# Reading an antibody interface with a GIY-YIG domain-containing protein

The target, a GIY-YIG domain-containing protein from Halomonadaceae: MALTTTTWYLYLLECRRGTYVGITNDLTKRYQAHRTGKGARYTRAHPPTALLGAQPFPDRATASQAEYRLKQRTPDQKRHWARQWPVEGWHPESE

The starting antibody Fv: VH: QVQLVQSGAEVKKPGASVKVSCKASGYSLFSPILHWVRQAPGQGLEWMGYIMPILGLTKYNEKFKGKATMTSDTSASTAYMELSSLRSDDTAVYYCARQEQISKGAGYWGQGTTVTVSS VL: DIVMTQSPSTLSASVGDRVTITCKASQSVSKKVAWYQQKPGKAPKLLISDASTLQSGVPSRFSGSGSGTEFTLTISSLQPDDFATYFCQQSLFFLLTFGQGTKLEIK

Here is the predicted structure of the unmutated complex.
């Protein structure tokens, strides 16, 4: 059985107000969608200012399970999680 | 400096259970991914599963589903692994190991807990 | 399930020798392989991650290479402290699959 080649990320955005939890298979594309108001209702109202962290997962199902759990954490716990998953070398315009 | 300190050696009879603890000490009190690994006498390393304490998620090697139960207490910076229905072939050293980043190996290991199961 | 197969199982060598340990994965793991050293009665110590990246404090005589399915650990000039058992481990995602180990013994 072959390993999947598509990595999914659980990520945390710093927004103008609060934070946003999401999943994607393309961090740069998804961050740009949020920045341009095409990502989600929350980030349209509170645009992102930074990507705080992203944890990779082997598929969407496992990323989605982790997303559900992270969304239920306190703001401090979410930020603590994000610091453990730095996005080294990533830049919003790297693509 | 992160240290993982495990509970002491245990001697058990077949059919009993045991609960091994793994406490993080030093400046880091959290582990993003904590693994359990066993090593039978004279044998190699065998991955049992992990827990992600912040997310409350676990994953077990299929071999150990129903045998091992992994939990954590983040307020005490302690993880636990309970083995049930012990058999003599569960005799091994049990390690906890911390993985800091995906695709990197486990950089921090506990000292190991010897569990001996004898009739 | 990925199987990691090490060779040789036992290697006898003298201080000063160059030694190479090989690890083969049953399917491609890209460069996601780690190497550990374990001495009797002690926990494993991480030496190398991502096939070739030395961990902090690991002597430069240790090196790793490989990609895909075949990986090597090389000790360029064996020292007395290097006699131990060595394990490879695939680290693709969070599933830790270990090789069976290579015992490096003094000749």
């Amino acid at each position: 059985m072959a390993l999947t080649t598509t990595t999914w990320y659980l990520y945390l955005l710093e927004c103008r107000r609060g934070t946003y939890v999401g999943i994607t298979n393309d961090l740069t594309k998804r961050y740009q969608a949020h920045r341009t108001g095409k990502g989600a209702r929350y980030t349209r109202a509170h645009p992102p200012t930074a990507l705080l962290g992203a944890q990779p997962f082997p598929d969407r199902a496992t990323a989605s399970q982790a997303e559900y759990r992270l969304k239920q954490r306190t703001p401090d716990q979410k930020r603590h999680w994000a610091r453990q998953w730095p996005v080294e070398g990533w830049h919003p315009e790297s693509e | 400096q992160v240290q993982l300190v495990q509970s002491g050696a245990e001697v058990k009879k077949p059919g009993a259970s045991v609960k091994v603890s793994c406490k993080a000490s030093g400046y880091s009190l959290f582990s993003p991914i904590l693994h359990w690994v066993r090593q039978a006498p004279g044998q190699g390393l065998e991955w049992m599963g992990y827990i992600m304490p912040i997310l409350g998620l676990t994953k077990y090697n299929e071999k150990f589903k129903g045998k091992a139960t992994m939990t954590s207490d983040t307020s005490a910076s302690t993880a636990y692994m309970e083995l049930s229905s012990l058999r003599s072939d569960d005799t091994a050293v049990y390690y906890c190991a911390r993985q800091e980043q995906i695709s990197k190996g486990a950089g921090y290991w506990g000292q190991g807990t010897t569990v001996t199961v004898s009739s | 399930d990925i199987v990691m197969t090490q060779s040789p199982s036992t290697l006898s060598a003298s201080v000063g020798d160059r030694v190479t340990i090989t690890c083969k994965a049953s399917q491609s793991v890209s460069k996601k392989v780690a190497w550990y050293q374990q001495k009797p009665g002690k926990a494993p110590k991480l030496l190398i991650s991502d096939a070739s990246t030395l961990q902090s404090g690991v002597p430069s005589r240790f090196s790793g290479s490989g990609s895909g399915t075949e990986f090597t650990l090389t000790i360029s000039s064996l020292q007395p402290d290097d006699f131990a058992t060595y394990f490879c481990q695939q680290s693709l995602f969070f599933l830790l699959t270990f090789g069976q180990g290579t015992k490096l013994e003094i000749k």

The antibody begins on a site formed by the target's helical Arg69, His80, Trp81 and Gln84, strand residues Pro56 and Phe57, and loop residues Arg73 and Trp85. Below, antibody residues are marked heavy-chain or light-chain, unmarked residues are the target's, and numbering runs sequentially along each chain.

All structures and binding effects here are computed, and none has been tested experimentally. Each step alters the working design, the best so far, and is compared with it.

## Light-chain Phe93Arg

Light-chain Phe93 rests against Phe57 and Pro58. Can arginine stand in for it? The change is predicted to be tolerated, but brings no gain and is not kept. Arginine only grazes Thr5, which suggests the ring's packing is dispensable at this stage.

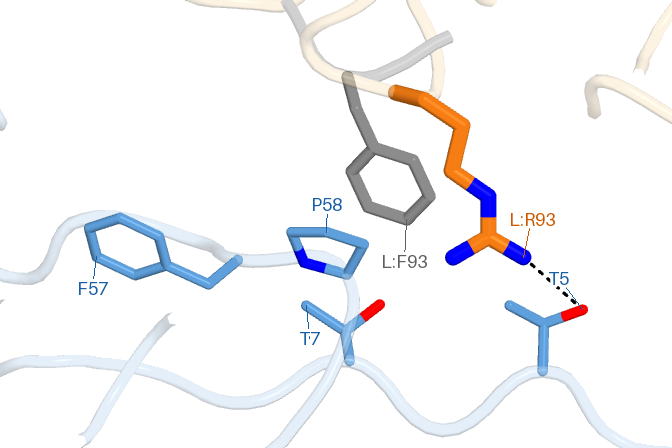
Light-chain Phe93Arg, with the old side chain gray, the new one orange, and target Thr5, Phe57 and Pro58 blue. In every panel, a dashed line is a polar contact in that particular model; the text counts only contacts that most of the models share.

## Light-chain Gln27Trp

What can tryptophan do where light-chain Gln27 just brushes Met1 and Leu3? It scores below the working design. The model offers no reliable pose, so the contacts cannot tell us why.

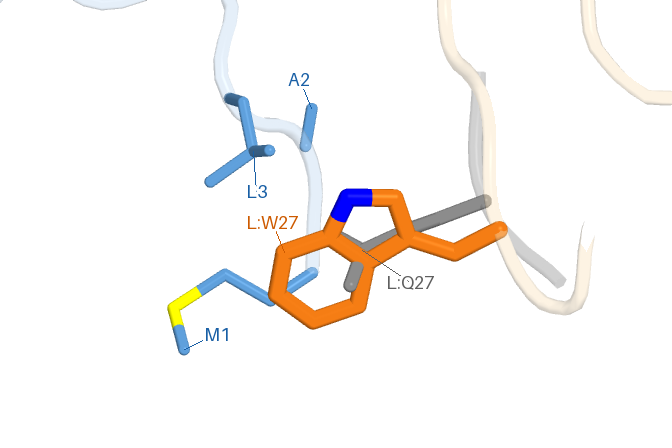
Light-chain Gln27Trp beside target Met1, Ala2 and Leu3.

## Light-chain Phe93Tyr

Suppose light-chain Phe93, lying on Phe57 and Pro58, gains a hydroxyl. Does that matter? Predicted binding is essentially unchanged, and phenylalanine stays. Tyrosine keeps Pro58 and hydrogen-bonds to Thr7, but leaves Phe57, while heavy-chain Ile102 loses Trp85. The gains and losses may cancel.

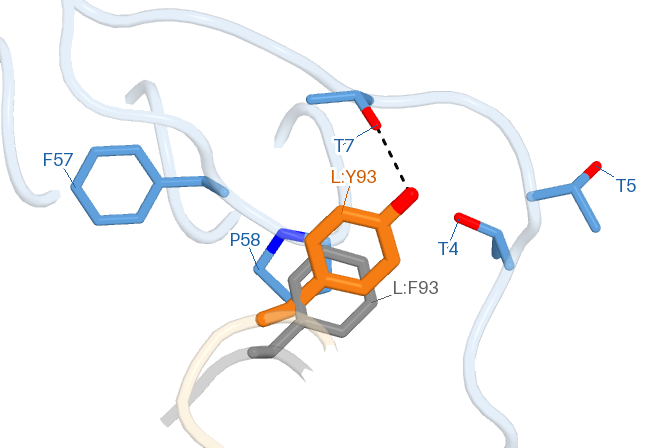
Light-chain Phe93Tyr with target Thr7, Phe57 and Pro58.

## Heavy-chain Gly56Glu and Ile102Tyr

Heavy-chain Gly56 makes a backbone hydrogen bond to Arg69, and heavy-chain Ile102 contacts Pro56 and Trp85. What happens when they become glutamate and tyrosine? The pair is predicted to improve binding, and both enter the working design.

Glutamate keeps the backbone bond and adds a salt bridge to Arg73, while tyrosine lies against Pro56 alone. An acid beside two arginines is a plausible source of the gain, but this step cannot separate the two changes.

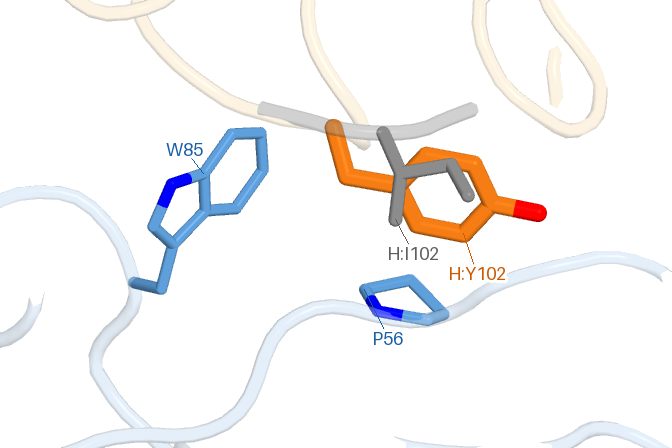
Heavy-chain Ile102Tyr with target Pro56 and Trp85.

## Heavy-chain Ile54Trp

Heavy-chain Ile54 nestles against His80 and Trp81, its backbone bonded to Arg73. Would tryptophan suit these aromatic neighbors? It is predicted to be severely damaging. The Arg73 bond survives, but the packing disappears, and heavy-chain Leu55 and Glu56 lose their backbone bonds to Arg69. The double ring is probably too bulky for this space.

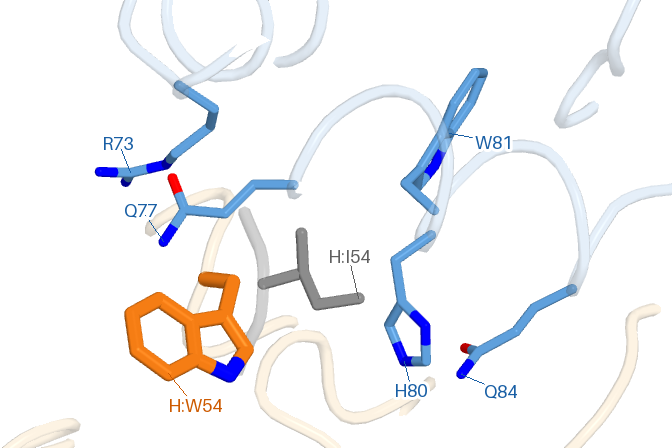
Heavy-chain Ile54Trp among target Arg73, His80 and Trp81.

## Heavy-chain Ser31Thr

Heavy-chain Ser31 scarcely reaches Gln84. Does threonine's extra methyl make a difference? The variant scores about level, so serine remains. Threonine makes the same glancing contact, apparently giving the methyl little to do.

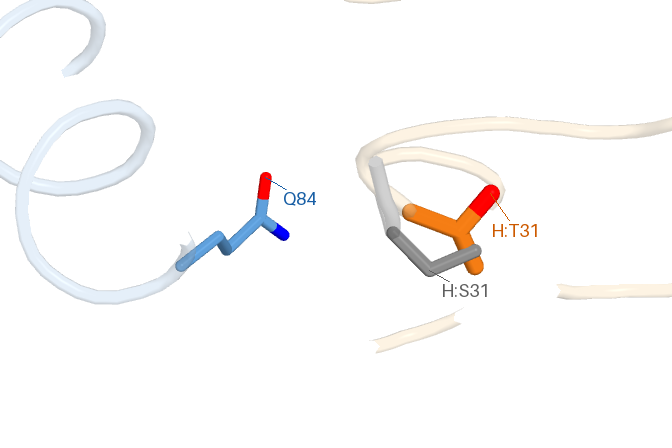
Heavy-chain Ser31Thr near target Gln84.

## Heavy-chain Pro32Tyr

How does tyrosine fare in place of heavy-chain Pro32, which sits against Gln84 and Trp85? It outperforms proline in silico and is carried forward.

The antibody shifts, and tyrosine both presses on His80 and hydrogen-bonds to it. The heavy-chain Ser31 backbone also bonds to His80, and heavy-chain Met52 meets Trp85, although two backbone bonds to Arg69 are lost. A long ring with a polar tip seems well matched to this polar stretch of helix.

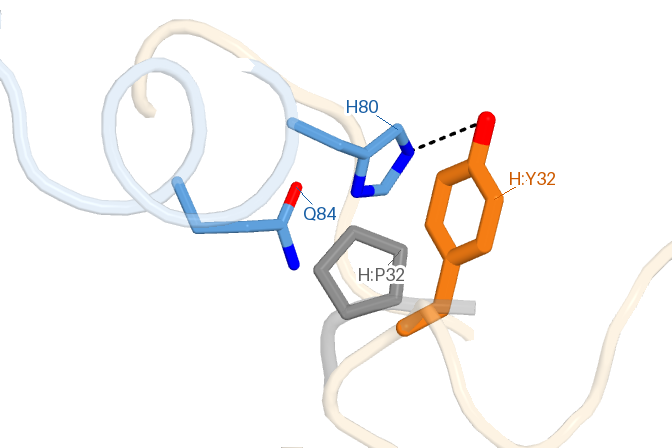
Heavy-chain Pro32Tyr near target His80 and Gln84, with the old binder laid onto the new pose.

## Heavy-chain Gln101Ser

Heavy-chain Gln101 now hydrogen-bonds to the side chain and backbone of His80 and leans on Arg83. Can serine, also polar, do that job? The change is predicted to impair binding. Serine merely skims Gln84 and Pro86, and heavy-chain Tyr102 loses its hold on Arg83. Reach evidently matters along with polarity.

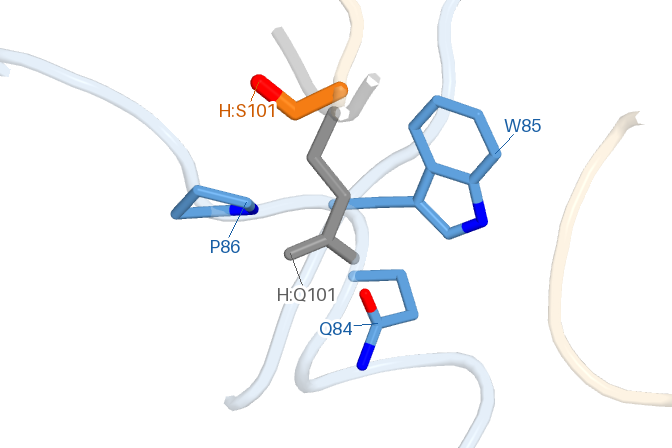
Heavy-chain Gln101Ser near target Gln84, Trp85 and Pro86, with the old binder overlaid on the new pose.

## Heavy-chain Ser103His

Heavy-chain Ser103 lightly touches Gln84 and Pro86. What does the larger histidine offer? It underperforms in silico. Histidine finds no lasting partner, and heavy-chain Ser31 and Tyr32 lose contacts with His80. Other contacts form, so the cost may lie in an unfavorable rearrangement.

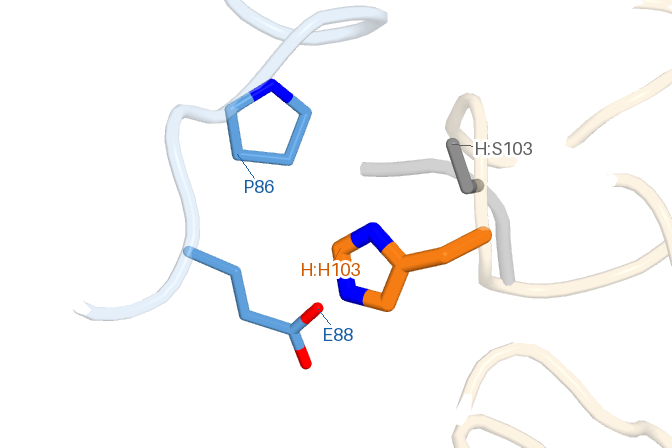
Heavy-chain Ser103His near target Pro86 and Glu88, with the old binder superposed on the new pose.

## Heavy-chain Phe30Trp

Heavy-chain Phe30 lies along Arg73. What if its ring grows into tryptophan? The variant scores far below the working design. Tryptophan settles on Gln77 and His80 as the pose shifts, while heavy-chain Tyr32 stops packing against His80 and heavy-chain Met52 leaves Trp85. The larger ring appears to win its contacts at its neighbors' expense.

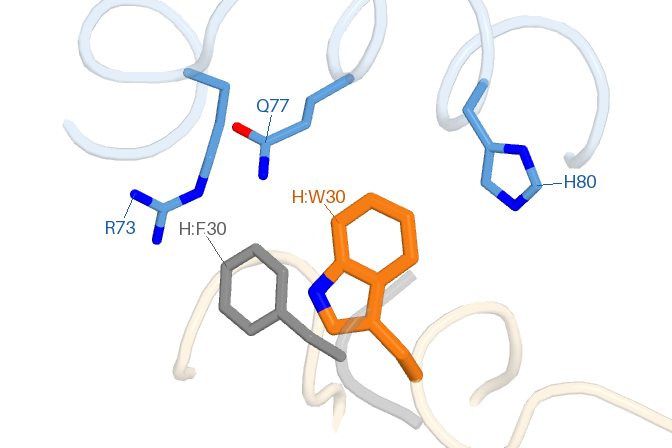
Heavy-chain Phe30Trp with target Arg73, Gln77 and His80.

## Heavy-chain Gln99Phe and Tyr102His

Heavy-chain Gln99 grazes Gln84, while heavy-chain Tyr102 holds Arg83 through packing and a bond between backbones. How do phenylalanine and histidine compare? Together they are predicted to be damaging. Phenylalanine has no stable contact, histidine only brushes Arg83 and Pro86, and heavy-chain Gln101 loses its bonds to His80. Either change could be loosening this loop.

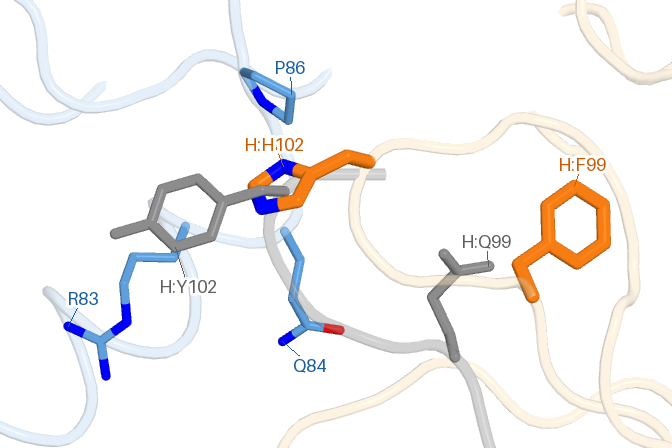
Heavy-chain Gln99Phe and Tyr102His with target Arg83, Gln84 and Pro86.

## Heavy-chain Phe30Leu and Ile33Phe

Heavy-chain Phe30 meets Arg73, and heavy-chain Ile33 meets Trp85. What follows if the first gives up a ring and the second gains one? The pair is predicted to impair binding greatly. Leucine hardly reaches Gln77, and the new phenylalanine engages nothing consistently. Losing both packing contacts probably explains the drop, though each change's share is unknown.

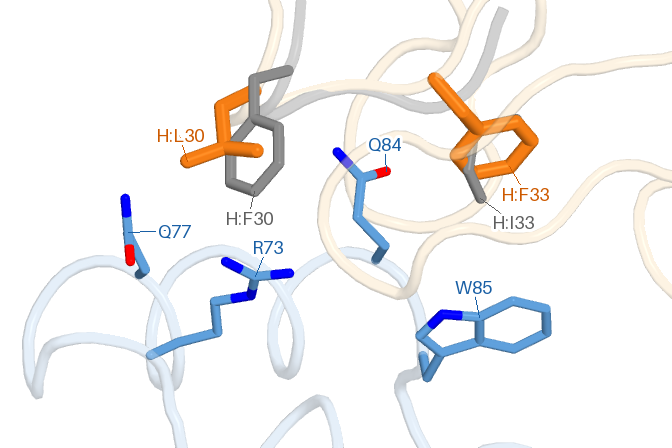
Heavy-chain Phe30Leu and Ile33Phe with target Arg73, Gln77, Gln84 and Trp85.

## Heavy-chain Tyr32Gly

Heavy-chain Tyr32 packs against and bonds to His80. Would flexible glycine serve as well? It underperforms by a wide margin in silico. Only a faint contact with Gln84 remains, the pose moves, and heavy-chain Leu55 leaves Arg69 and Trp81. This suggests tyrosine contributes more than the mere removal of proline.

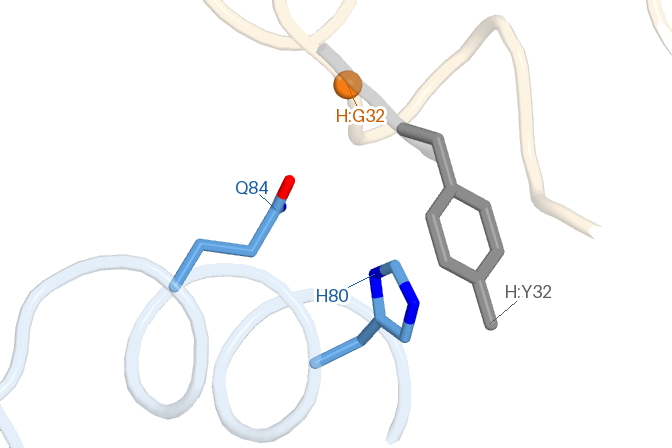
Heavy-chain Tyr32Gly beside target His80 and Gln84.

## Heavy-chain Met52Gln

Heavy-chain Met52 touches both Trp81 and Trp85. Is there a place here for polar glutamine? The change is predicted to be advantageous and joins the working design.

Glutamine trades that packing for a hydrogen bond to Gln55, on the target's strand. Heavy-chain Leu55 gains Leu10, and heavy-chain Gln101 bonds to the Arg83 backbone. An amide can both donate and accept hydrogen bonds, so pairing with another amide may repay the lost hydrophobic contact.

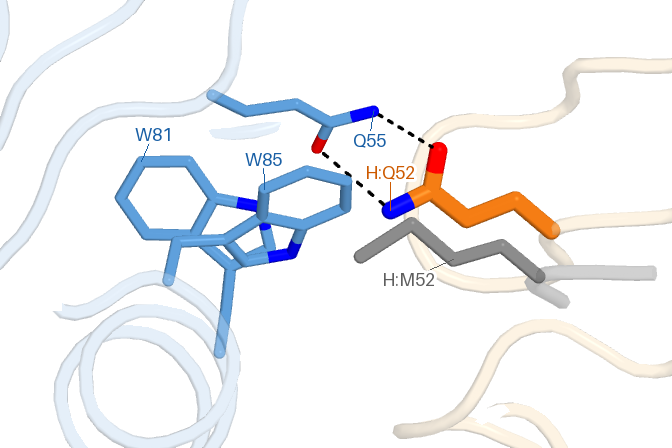
Heavy-chain Met52Gln with target Gln55, Trp81 and Trp85.

## Heavy-chain Tyr32Thr

Heavy-chain Tyr32 now rests on Gln84 and hydrogen-bonds to it. Is threonine's hydroxyl enough? The variant scores below the working design. Threonine barely reaches Gln84, and heavy-chain Gln101 loses its bond to Arg83. Like glycine, it seems too small to span the gap.

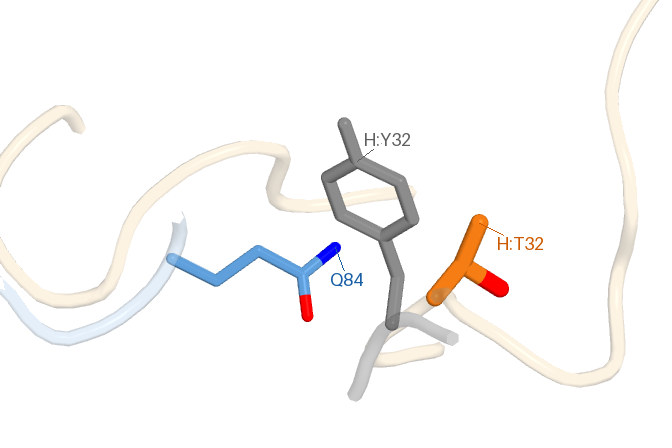
Heavy-chain Tyr32Thr beside target Gln84.

## Heavy-chain Ile33Val

Heavy-chain Ile33 still presses on Trp85. What does trimming one carbon do? Valine is predicted to be tolerated, with no advantage, so isoleucine stays. The Trp85 contact fades while light-chain Phe93 picks up Phe57, perhaps in compensation.

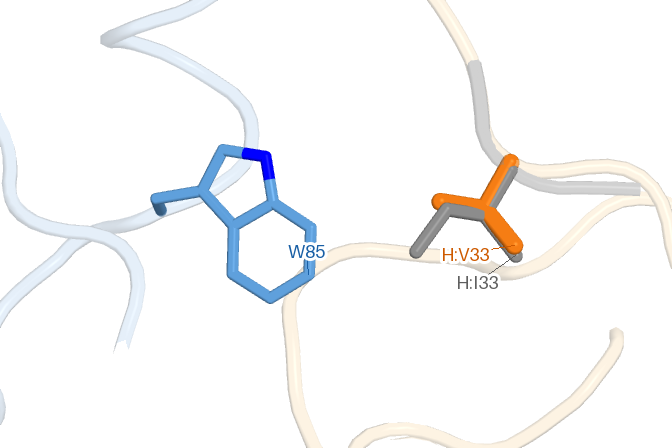
Heavy-chain Ile33Val next to target Trp85.

## Light-chain Phe94Ser

Light-chain Phe94 also lies against Trp85. What comes of exchanging it for little serine? The change is predicted to improve binding and is kept.

Serine hardly touches Trp85, and the new contacts arise on the other chain: heavy-chain Leu55 meets Ala66, heavy-chain Leu57 meets Thr62, and heavy-chain Lys59 hydrogen-bonds to Thr62. Removing bulk may let that loop settle against the helix.

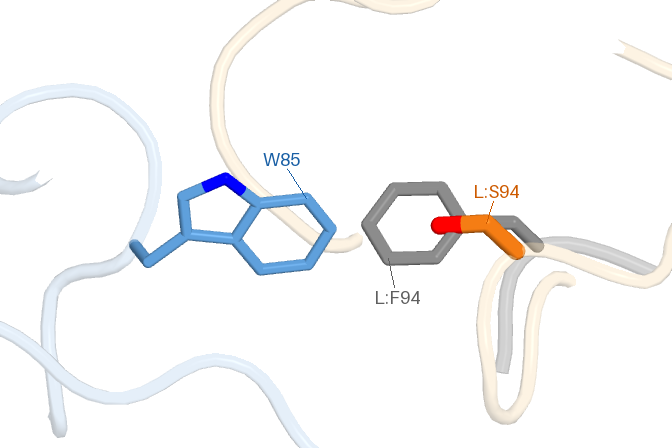
Light-chain Phe94Ser next to target Trp85.

## Heavy-chain Ile33Glu

Can glutamate take over from heavy-chain Ile33 against Trp85? It underperforms in silico. The Trp85 contact persists, but the newly gained contacts with Ala66 and Thr62 vanish. Since valine is tolerated, the likely difficulty is putting a charge against a hydrophobic ring.

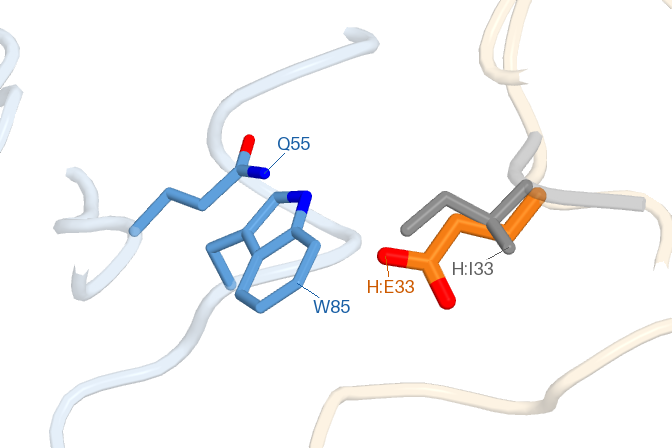
Heavy-chain Ile33Glu with target Gln55 and Trp85.

## The resulting design

The best design overall carries heavy-chain Pro32Tyr, Met52Gln, Gly56Glu and Ile102Tyr, plus light-chain Phe94Ser. It scores far above the start, and its interface is modeled with confidence.

Its sequence: VH: QVQLVQSGAEVKKPGASVKVSCKASGYSLFSYILHWVRQAPGQGLEWMGYIQPILELTKYNEKFKGKATMTSDTSASTAYMELSSLRSDDTAVYYCARQEQYSKGAGYWGQGTTVTVSS VL: DIVMTQSPSTLSASVGDRVTITCKASQSVSKKVAWYQQKPGKAPKLLISDASTLQSGVPSRFSGSGSGTEFTLTISSLQPDDFATYFCQQSLFSLLTFGQGTKLEIK

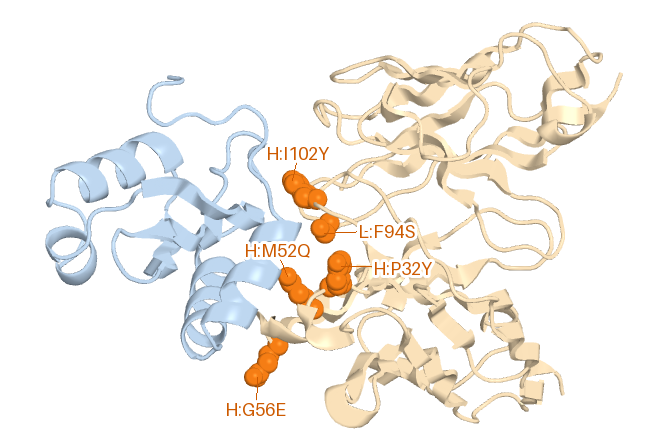
The final complex, with the target pale blue, the binder pale orange, and side chains that differ from the start as orange spheres.

## What does this target want?

The predictions favor an interface carried mostly by the heavy chain. Around His80, Arg83 and Gln84, they favor hydrogen-bonding side chains with reach, namely heavy-chain Tyr32 and Gln101. Heavy-chain Gln52 supplies an amide for Gln55. Heavy-chain Glu56, bridging Arg69 and Arg73, and heavy-chain Tyr102, against Pro56 and Trp85, are supported as a pair.

Hydrophobic contacts do best when sized to fit: heavy-chain Phe30 on Arg73, heavy-chain Ile54 on Trp81, and isoleucine or valine at heavy-chain position 33 beside Trp85. Light-chain position 93 accepts varied side chains, while light-chain position 94 prefers serine to phenylalanine.

The predictions argue against tryptophan at heavy-chain positions 30 and 54 or light-chain position 27. In the heavy chain, they also disfavor short residues at 32 and 101, glutamate at 33 and histidine at 103.